The starting design is a nanobody of 112 residues that finds no well-defined position on its target, an N-acetyltransferase from Romboutsia. All structures and binding outcomes here are computed, and none has been measured.

Target: MSLLNLRKVTYEDCYLLFKWINDEAVRKNSFNSENIDIQEHKLWLKKKLQEENTKLYIILKDDCDVGVIRIEKNQEEYIISYSIAREFRGQKIGKQILIYIKEFMKGKKLVGLVKHDNIASIKAFEGAGYKKIIEKEYIKFVSI

Starting nanobody: EVQLVESGGGLVQAGGSLRLSCVASGITLKGSLTAWYRQPPGNERDWVATIDDDSTAYADSVKGRFTVSRDNAKNTLYLQMNSLEPEDTATYYCWDSDEDIWGQGTLVTVSS

Computed backbone of the complex, before any changes:
Amino acid sequence: MSLLNLRKVTYEDCYLLFKWINDEAVRKNSFNSENIDIQEHKLWLKKKLQEENTKLYIILKDDCDVGVIRIEKNQEEYIISYSIAREFRGQKIGKQILIYIKEFMKGKKLVGLVKHDNIASIKAFEGAGYKKIIEKEYIKFVSI
Amino acid sequence: EVQLVESGGGLVQAGGSLRLSCVASGITLKGSLTAWYRQPPGNERDWVATIDDDSTAYADSVKGRFTVSRDNAKNTLYLQMNSLEPEDTATYYCWDSDEDIWGQGTLVTVSS
């Protein structure tokens, strides 16, 4: 099958992640669509790397860095958010990683919150078999 | 073959009303997430309203003025648009998530 893998994010990934998070499509599809300042990003990343309930991974496909996934434990739920690097979009990697993470964290309730305008993510979560719940500000996708 | 066909667009004065229809063939809308989007002239496609078997959701800009509904027996999605404003001028599209298909769009023009 496709050779997807995860590697832990380190602070050495700071500028790679900064580039990805400020991509126009990523900003449009996030709940905060303003561009992120580099100093804010540095503080955010340092904080997230130290948080016990937060896991950050670089998504690897065929040994290439193709995106990032964040998993945050909130009580009994694991909130996931991901983005695929611009060069690798349109290859169904979003669907593939959502299938991968469901097995990787089998038995845990994964939750994705997707803006109604984010058609690509809606399709990815549905194609990966997540259950959908319509909310006012987003569609909530649940693995269980 | 699977098809969505919108109708009901047209020219209307501000404050007026229109009802859009989206008839599906080759697929069953019941059980699917279906939605209305709109594309204002020269702008990107914006979400308007979503409906499934259990619930509905609306963009803030249309809340209280637009109502999405679905007649599963007629396999038809509707958008009732009241208190129309010039900012509602757009091509309106229906979308079905299960088949990932769009209709051709129907133009709504709201004059001031």

Residues are numbered sequentially along each chain, not by an antibody scheme. Every replacement is in the nanobody, and each mutant is compared with its parent, the best design so far.

## Mutant 1: Y58A, S97D

Y58A with S97D is predicted to bind worse. One replacement removes an aromatic ring from CDR2, and the other puts a negative charge in CDR3. Neither parent nor mutant docks convincingly, so no contact accounts for the decline. The starting design remains the parent.

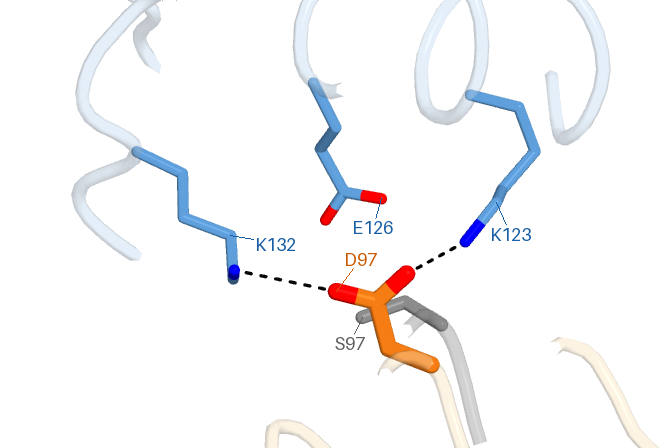
S97D near target K123, E126 and K132, with the old side chain gray, the new one orange and target residues blue. Dashes in these pictures mark polar contacts in a single prediction; a bond that most other predictions lack is treated as absent in the text.

## Mutant 2: S55W, S97N

Once S55W and S97N are in the sequence, predicted affinity is lower. CDR2 gains a large ring and CDR3 an amide, but the nanobody's placement stays uncertain and offers no explanation. Both are dropped.

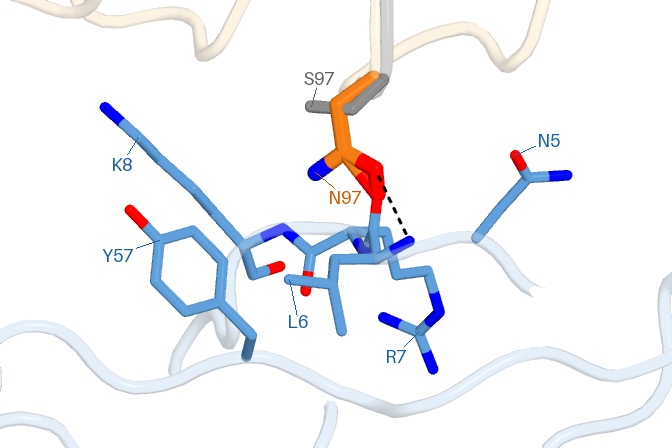
S97N with target N5, L6, R7, K8 and Y57, the old binder laid onto the new pose.

## Mutant 3: L33I, D54T, S55G, D98G

Given L33I, D54T, S55G and D98G, the mutant is expected to surpass its parent. A defined interface appears. In CDR1, I33 rests against target E126, K132, I139 and F141, the last two offering the nonpolar surface an isoleucine suits. In CDR2, T54 grazes the target strand from K132 to I134, and G55 brushes I134. G98 in CDR3 has no lasting partner.

Removing the aspartates may ease the approach to this partly hydrophobic face, but no single replacement can take the credit. All four carry forward.

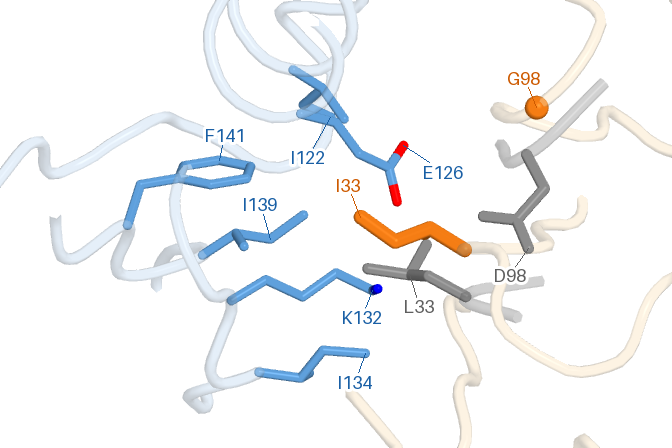
L33I and D98G with target I122, E126, K132, I134, I139 and F141.

## Mutant 4: D52T, A57V

Built from the new parent, the D52T and A57V mutant is predicted to be much the weaker binder. In the parent's CDR2, D52 lies against target K132 and I134, and A57 against the loop residue H116. With both replaced, the model no longer places the nanobody reliably. The new side chains branch close to the backbone and may crowd a tight fit. Neither is kept.

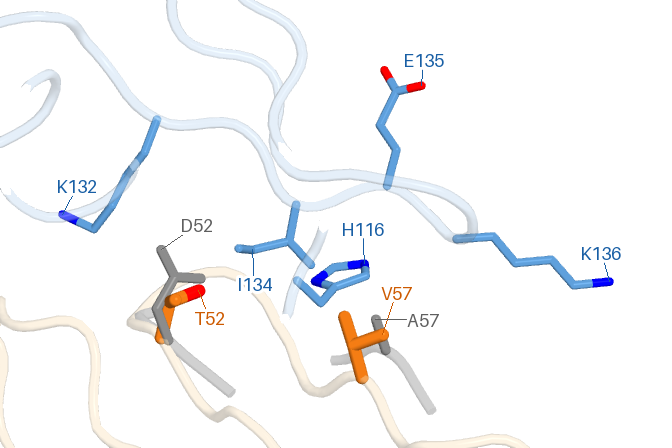
A57V and D52T with target H116, K132, I134, E135 and K136.

## Mutant 5: D52N, T56E

For D52N with T56E, the prediction is better binding. N52 keeps the aspartate's contact with target I134 and forms a hydrogen bond to the backbone of K132. An amide has nearly the shape of a carboxylate but can also donate hydrogen bonds, which plausibly suits an exposed strand. E56, like the threonine before it, only skims I134.

Elsewhere, binder I33 gains contact with target I134 and T54 settles against I133, while binder W95 loses contact with K123. The pair is retained, its separate contributions unresolved.

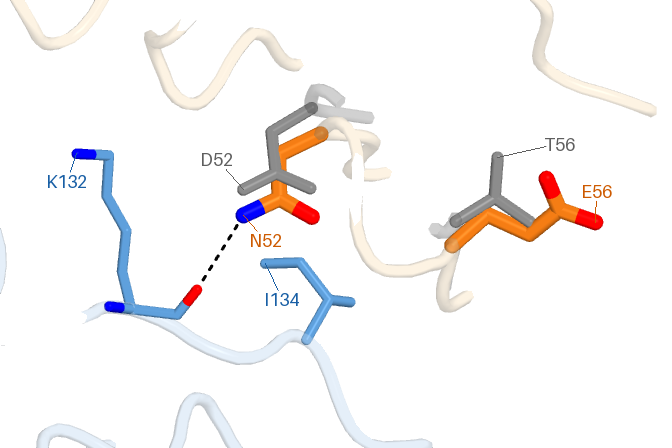
D52N and T56E with target K132 and I134.

## Mutant 6: T50E, T54V

With T50E and T54V in CDR2, modelled affinity falls sharply. In the parent, T50 leans on target I134, while T54 lies against I133 and hydrogen-bonds to the backbone of I134. The mutant docks differently: E50 forms salt bridges with target R27, R86 and R89, and V54 just reaches N29 and S30.

Glutamate probably fits poorly beside I134, and valine lacks threonine's hydroxyl. Salt bridges at another site do not compensate, and the parent stands.

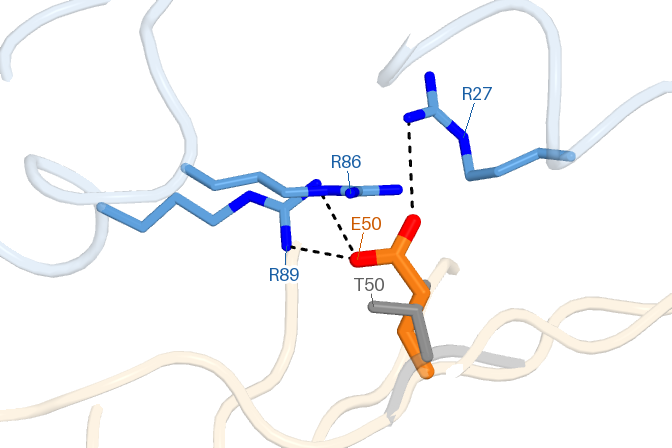
T50E with target R27, R86 and R89, the old binder laid onto the new pose.

## Mutant 7: K30E, T34L

Given K30E and T34L, the mutant should outperform its parent in the model. Neither CDR1 position engages the target consistently, before or after, so contacts do not explain the gain. The charge reversal or the larger hydrophobic side chain might act indirectly, perhaps through loop shape. This mutant becomes the parent.

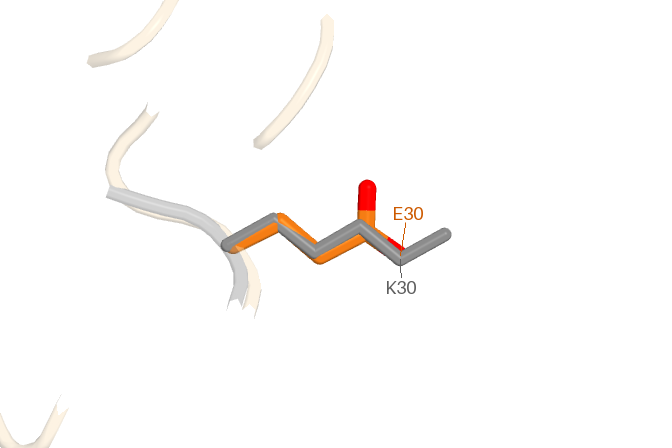
K30E, with no target residue close enough to be drawn.

## Mutant 8: I51Y, G98R

The mutant carrying I51Y and G98R is predicted to be the stronger binder. Y51 in CDR2 grazes target I134 as the isoleucine did, and R98 in CDR3 stays at the fringe of E126. Binder Y37 loses its hydrogen bond to the backbone of target H116. With no salt bridge from the arginine, the contacts leave the improvement unexplained. Both replacements carry forward.

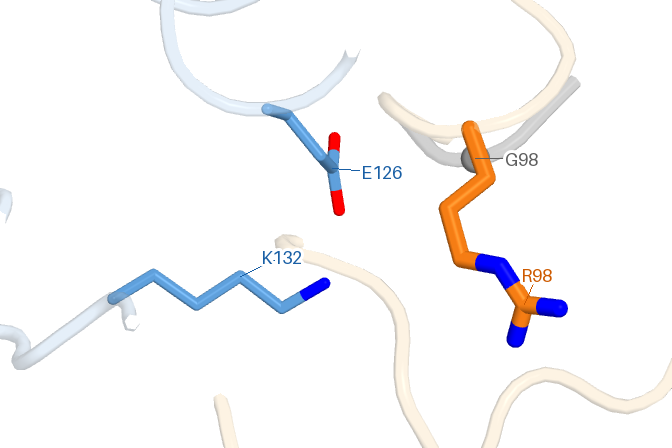
G98R with target E126 and K132.

## Mutant 9: G55S, R98S

G55S with R98S is called far worse by the prediction. Where glycine only brushed target I134, S55 presses against it and hydrogen-bonds to its backbone. S98 remains marginal to E126, and binder Y37 regains its bond to H116.

However, binder T54 loses both its contact with I133 and its bond to I134, binder I33 parts from I134, and binder K63 approaches the like-charged target K136. The serine at 55 may gain its hold at its neighbour's expense. The mutant is set aside.

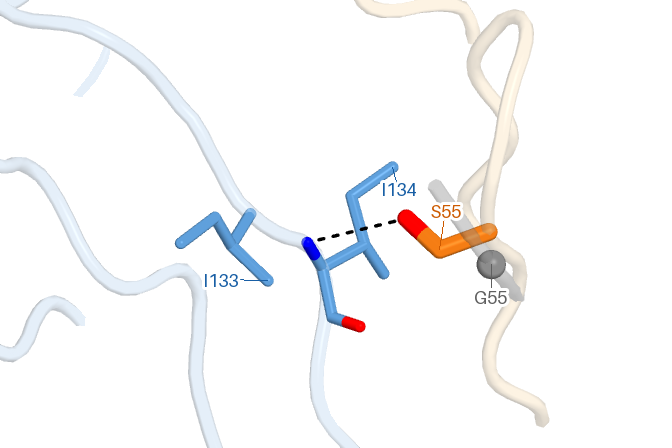
G55S with target I133 and I134.

## Mutant 10: I33L, N52Y, T54D, R98D

Once I33L, N52Y, T54D and R98D are introduced, expected affinity is much lower. L33 retains target K132, I134 and I139 but misses F141. Y52 adds K132 to its contact with I134, while D54 lets go of the strand and D98 brings a like charge near E126.

Binder G31 loses its backbone hydrogen bond to K132, T50 leaves I134, and A57 leaves K136, although Y37 bonds to H116 again. The loosening is too widespread to assign to one replacement, and none is kept.

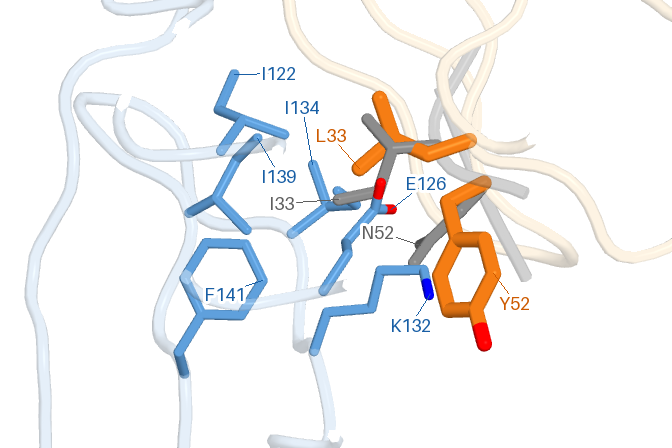
I33L and N52Y with target I122, E126, K132, I134, I139 and F141.

## Mutant 11: T54D, R98K

Given T54D and R98K, the mutant is expected to fall far short of its parent. K98 preserves the positive charge and the glancing contact with target E126. D54, however, gives up threonine's hold on I133 and the I134 backbone, making it the likelier cause: a carboxylate offers neither a methyl group nor a hydroxyl donor.

Binder A57 also leaves H116, Y37 bonds to it, and binder K63 nears the like-charged K136. The parent is unchanged.

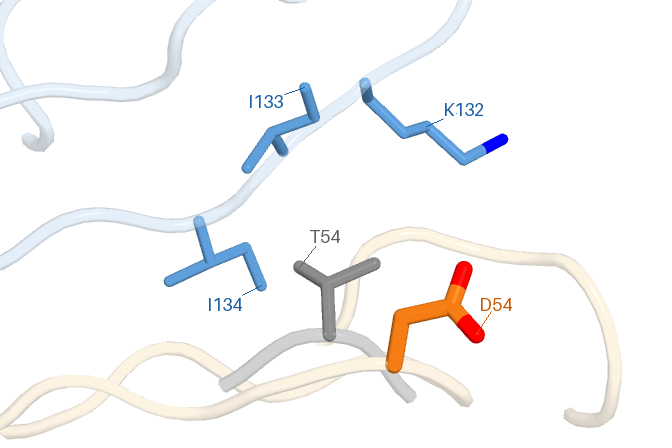
T54D with target K132, I133 and I134.

## Mutant 12: I33W, G55M, A57T, D100E

The I33W, G55M, A57T and D100E mutant is modelled as a far weaker binder, without a dependable docking position. In the parent, I33 nestles among target K132, I134, I139 and F141, G55 skims I134, A57 meets H116 and K136, and D100 in CDR3 forms a salt bridge with K123. Every replacement adds bulk, so crowding is plausible, though its source is unknown. All are discarded.

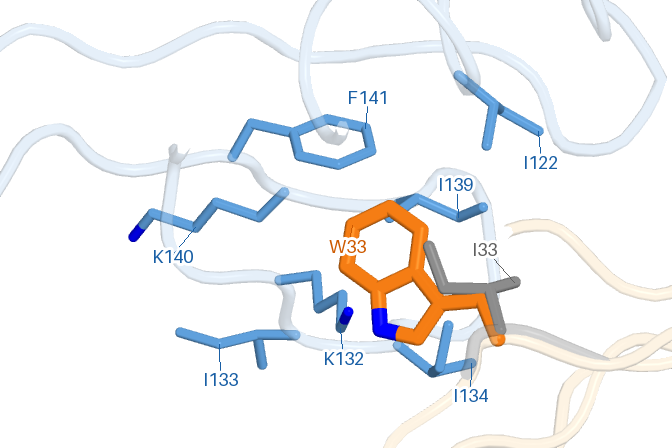
I33W with target residues including K132, I134, I139 and F141, the mutant laid onto the parent's pose.

## Mutant 13: G31I, G55V, A57L, S97L

For G31I, G55V, A57L and S97L together, the prediction is far worse binding. The parent's G31 makes a backbone hydrogen bond to target K132, and S97 hydrogen-bonds to E126. Leucine's side chain cannot reproduce the serine's bond, and the larger residues at 31, 55 and 57 may obstruct close approach. No clear binding position survives, and the parent stays.

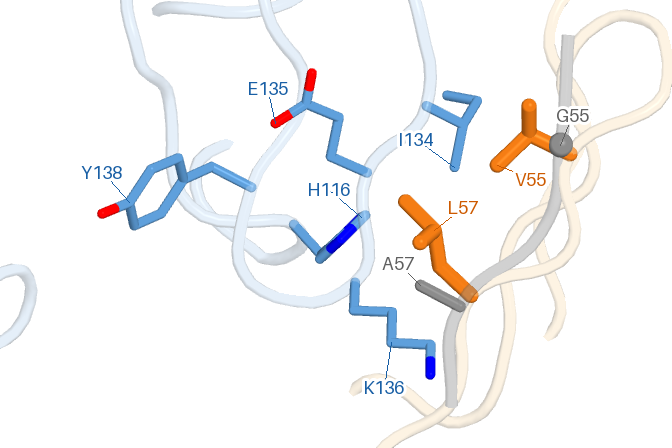
A57L and G55V with target H116, I134, E135, K136 and Y138, the mutant laid onto the parent's pose.

## Mutant 14: T50V, R98E

With T50V and R98E in place, predicted affinity is about the same. V50, similar to threonine in shape, keeps the contacts with target H116 and I134 but forfeits the hydrogen bond to H116. E98 sits near the like-charged E126 yet forms a salt bridge with K132, while binder I33 loses contact with I134. Gains and losses may cancel. The parent is retained.

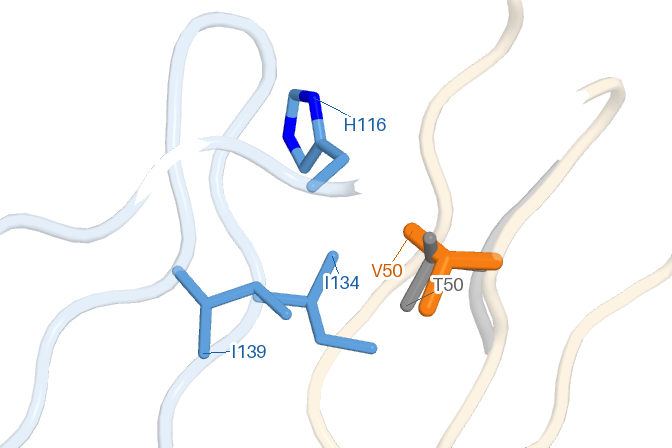
T50V with target H116, I134 and I139.

## Mutant 15: T54D, G55S

Given T54D and G55S, the mutant is expected to bind less well than its parent. D54 again abandons target I133 and the I134 backbone, while S55 moves into fuller contact with I134. Binder A57 leaves H116, Y37 bonds to it, and binder R98 nears the like-charged K132.

The decline is milder than in the earlier mutants carrying either replacement, so their effects may not simply add. Neither is adopted.

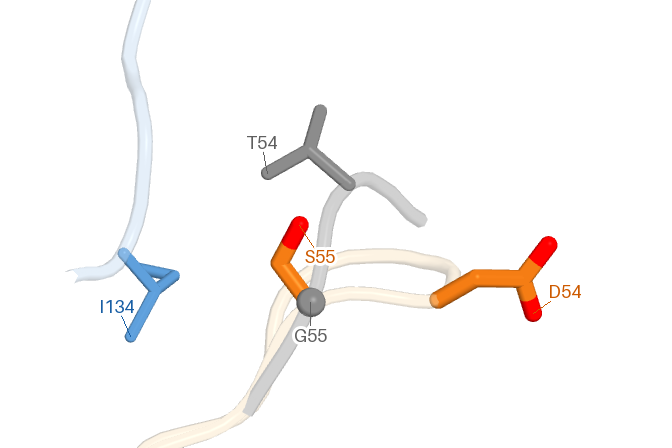
T54D and G55S with target I134, the old binder laid onto the new pose.

## Mutant 16: T50K, Y51F

The T50K and Y51F mutant is predicted to be much the weaker binder, and its placement becomes uncertain. The parent's T50 fits against target H116 and I134 and hydrogen-bonds to H116, whereas Y51 only grazes I134. Lysine is the likelier culprit: mutants with a long, charged residue at 50 fare badly, while the one with valine holds level. The parent is kept.

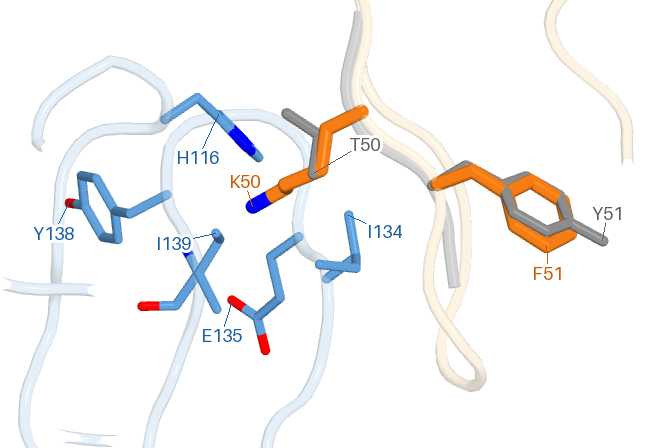
T50K and Y51F with target H116, I134, E135, Y138 and I139, the mutant laid onto the parent's pose.

## What the target favors

The best design is mutant 8, which has a confidently modelled interface and is predicted to bind far better than the start. It carries K30E, L33I, T34L, I51Y, D52N, D54T, S55G, T56E and D98R.

Final nanobody: EVQLVESGGGLVQAGGSLRLSCVASGITLEGSILAWYRQPPGNERDWVATYNDTGEAYADSVKGRFTVSRDNAKNTLYLQMNSLEPEDTATYYCWDSREDIWGQGTLVTVSS

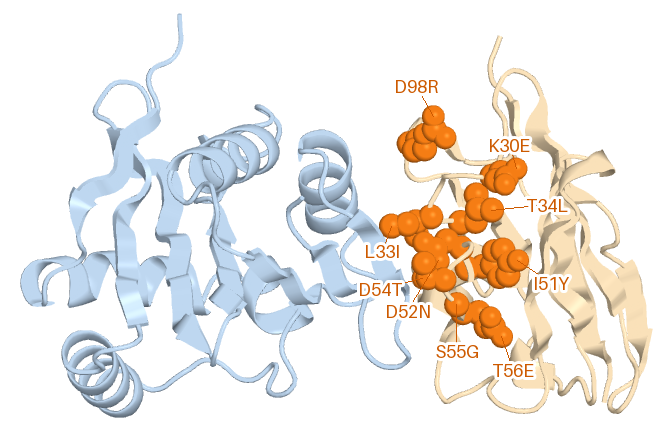
The whole final complex, with the target pale blue, the binder pale orange and side chains that differ from the start as orange spheres.

The predictions favor a close fit along the target's strands, centred on I134. Binder position 33 suits an isoleucine, reaching I139 and F141. Position 50 suits a compact, uncharged side chain, 52 an asparagine, and 54 a threonine that can bond to the strand's backbone. Glycines at 31 and 55 and alanine at 57 appear to leave needed room, though each preference comes from combined replacements.

Around this core, the binder's unaltered aromatic residues cover a target helix and loop: Y37, W95 and W102 meet I119, W95 also meets I122 and K123, and W47 meets H116 and D117. A hydroxyl at binder 97 pairs with target E126, and an acid at 100 with K123. Position 98 is peripheral and shows no simple charge preference.

The predictions argue against long, charged residues at 50, aspartate at 54, and added bulk at 31, 33, 55 and 57. They also disfavor gaining a new hydrogen bond or salt bridge at the cost of the fit against the strands.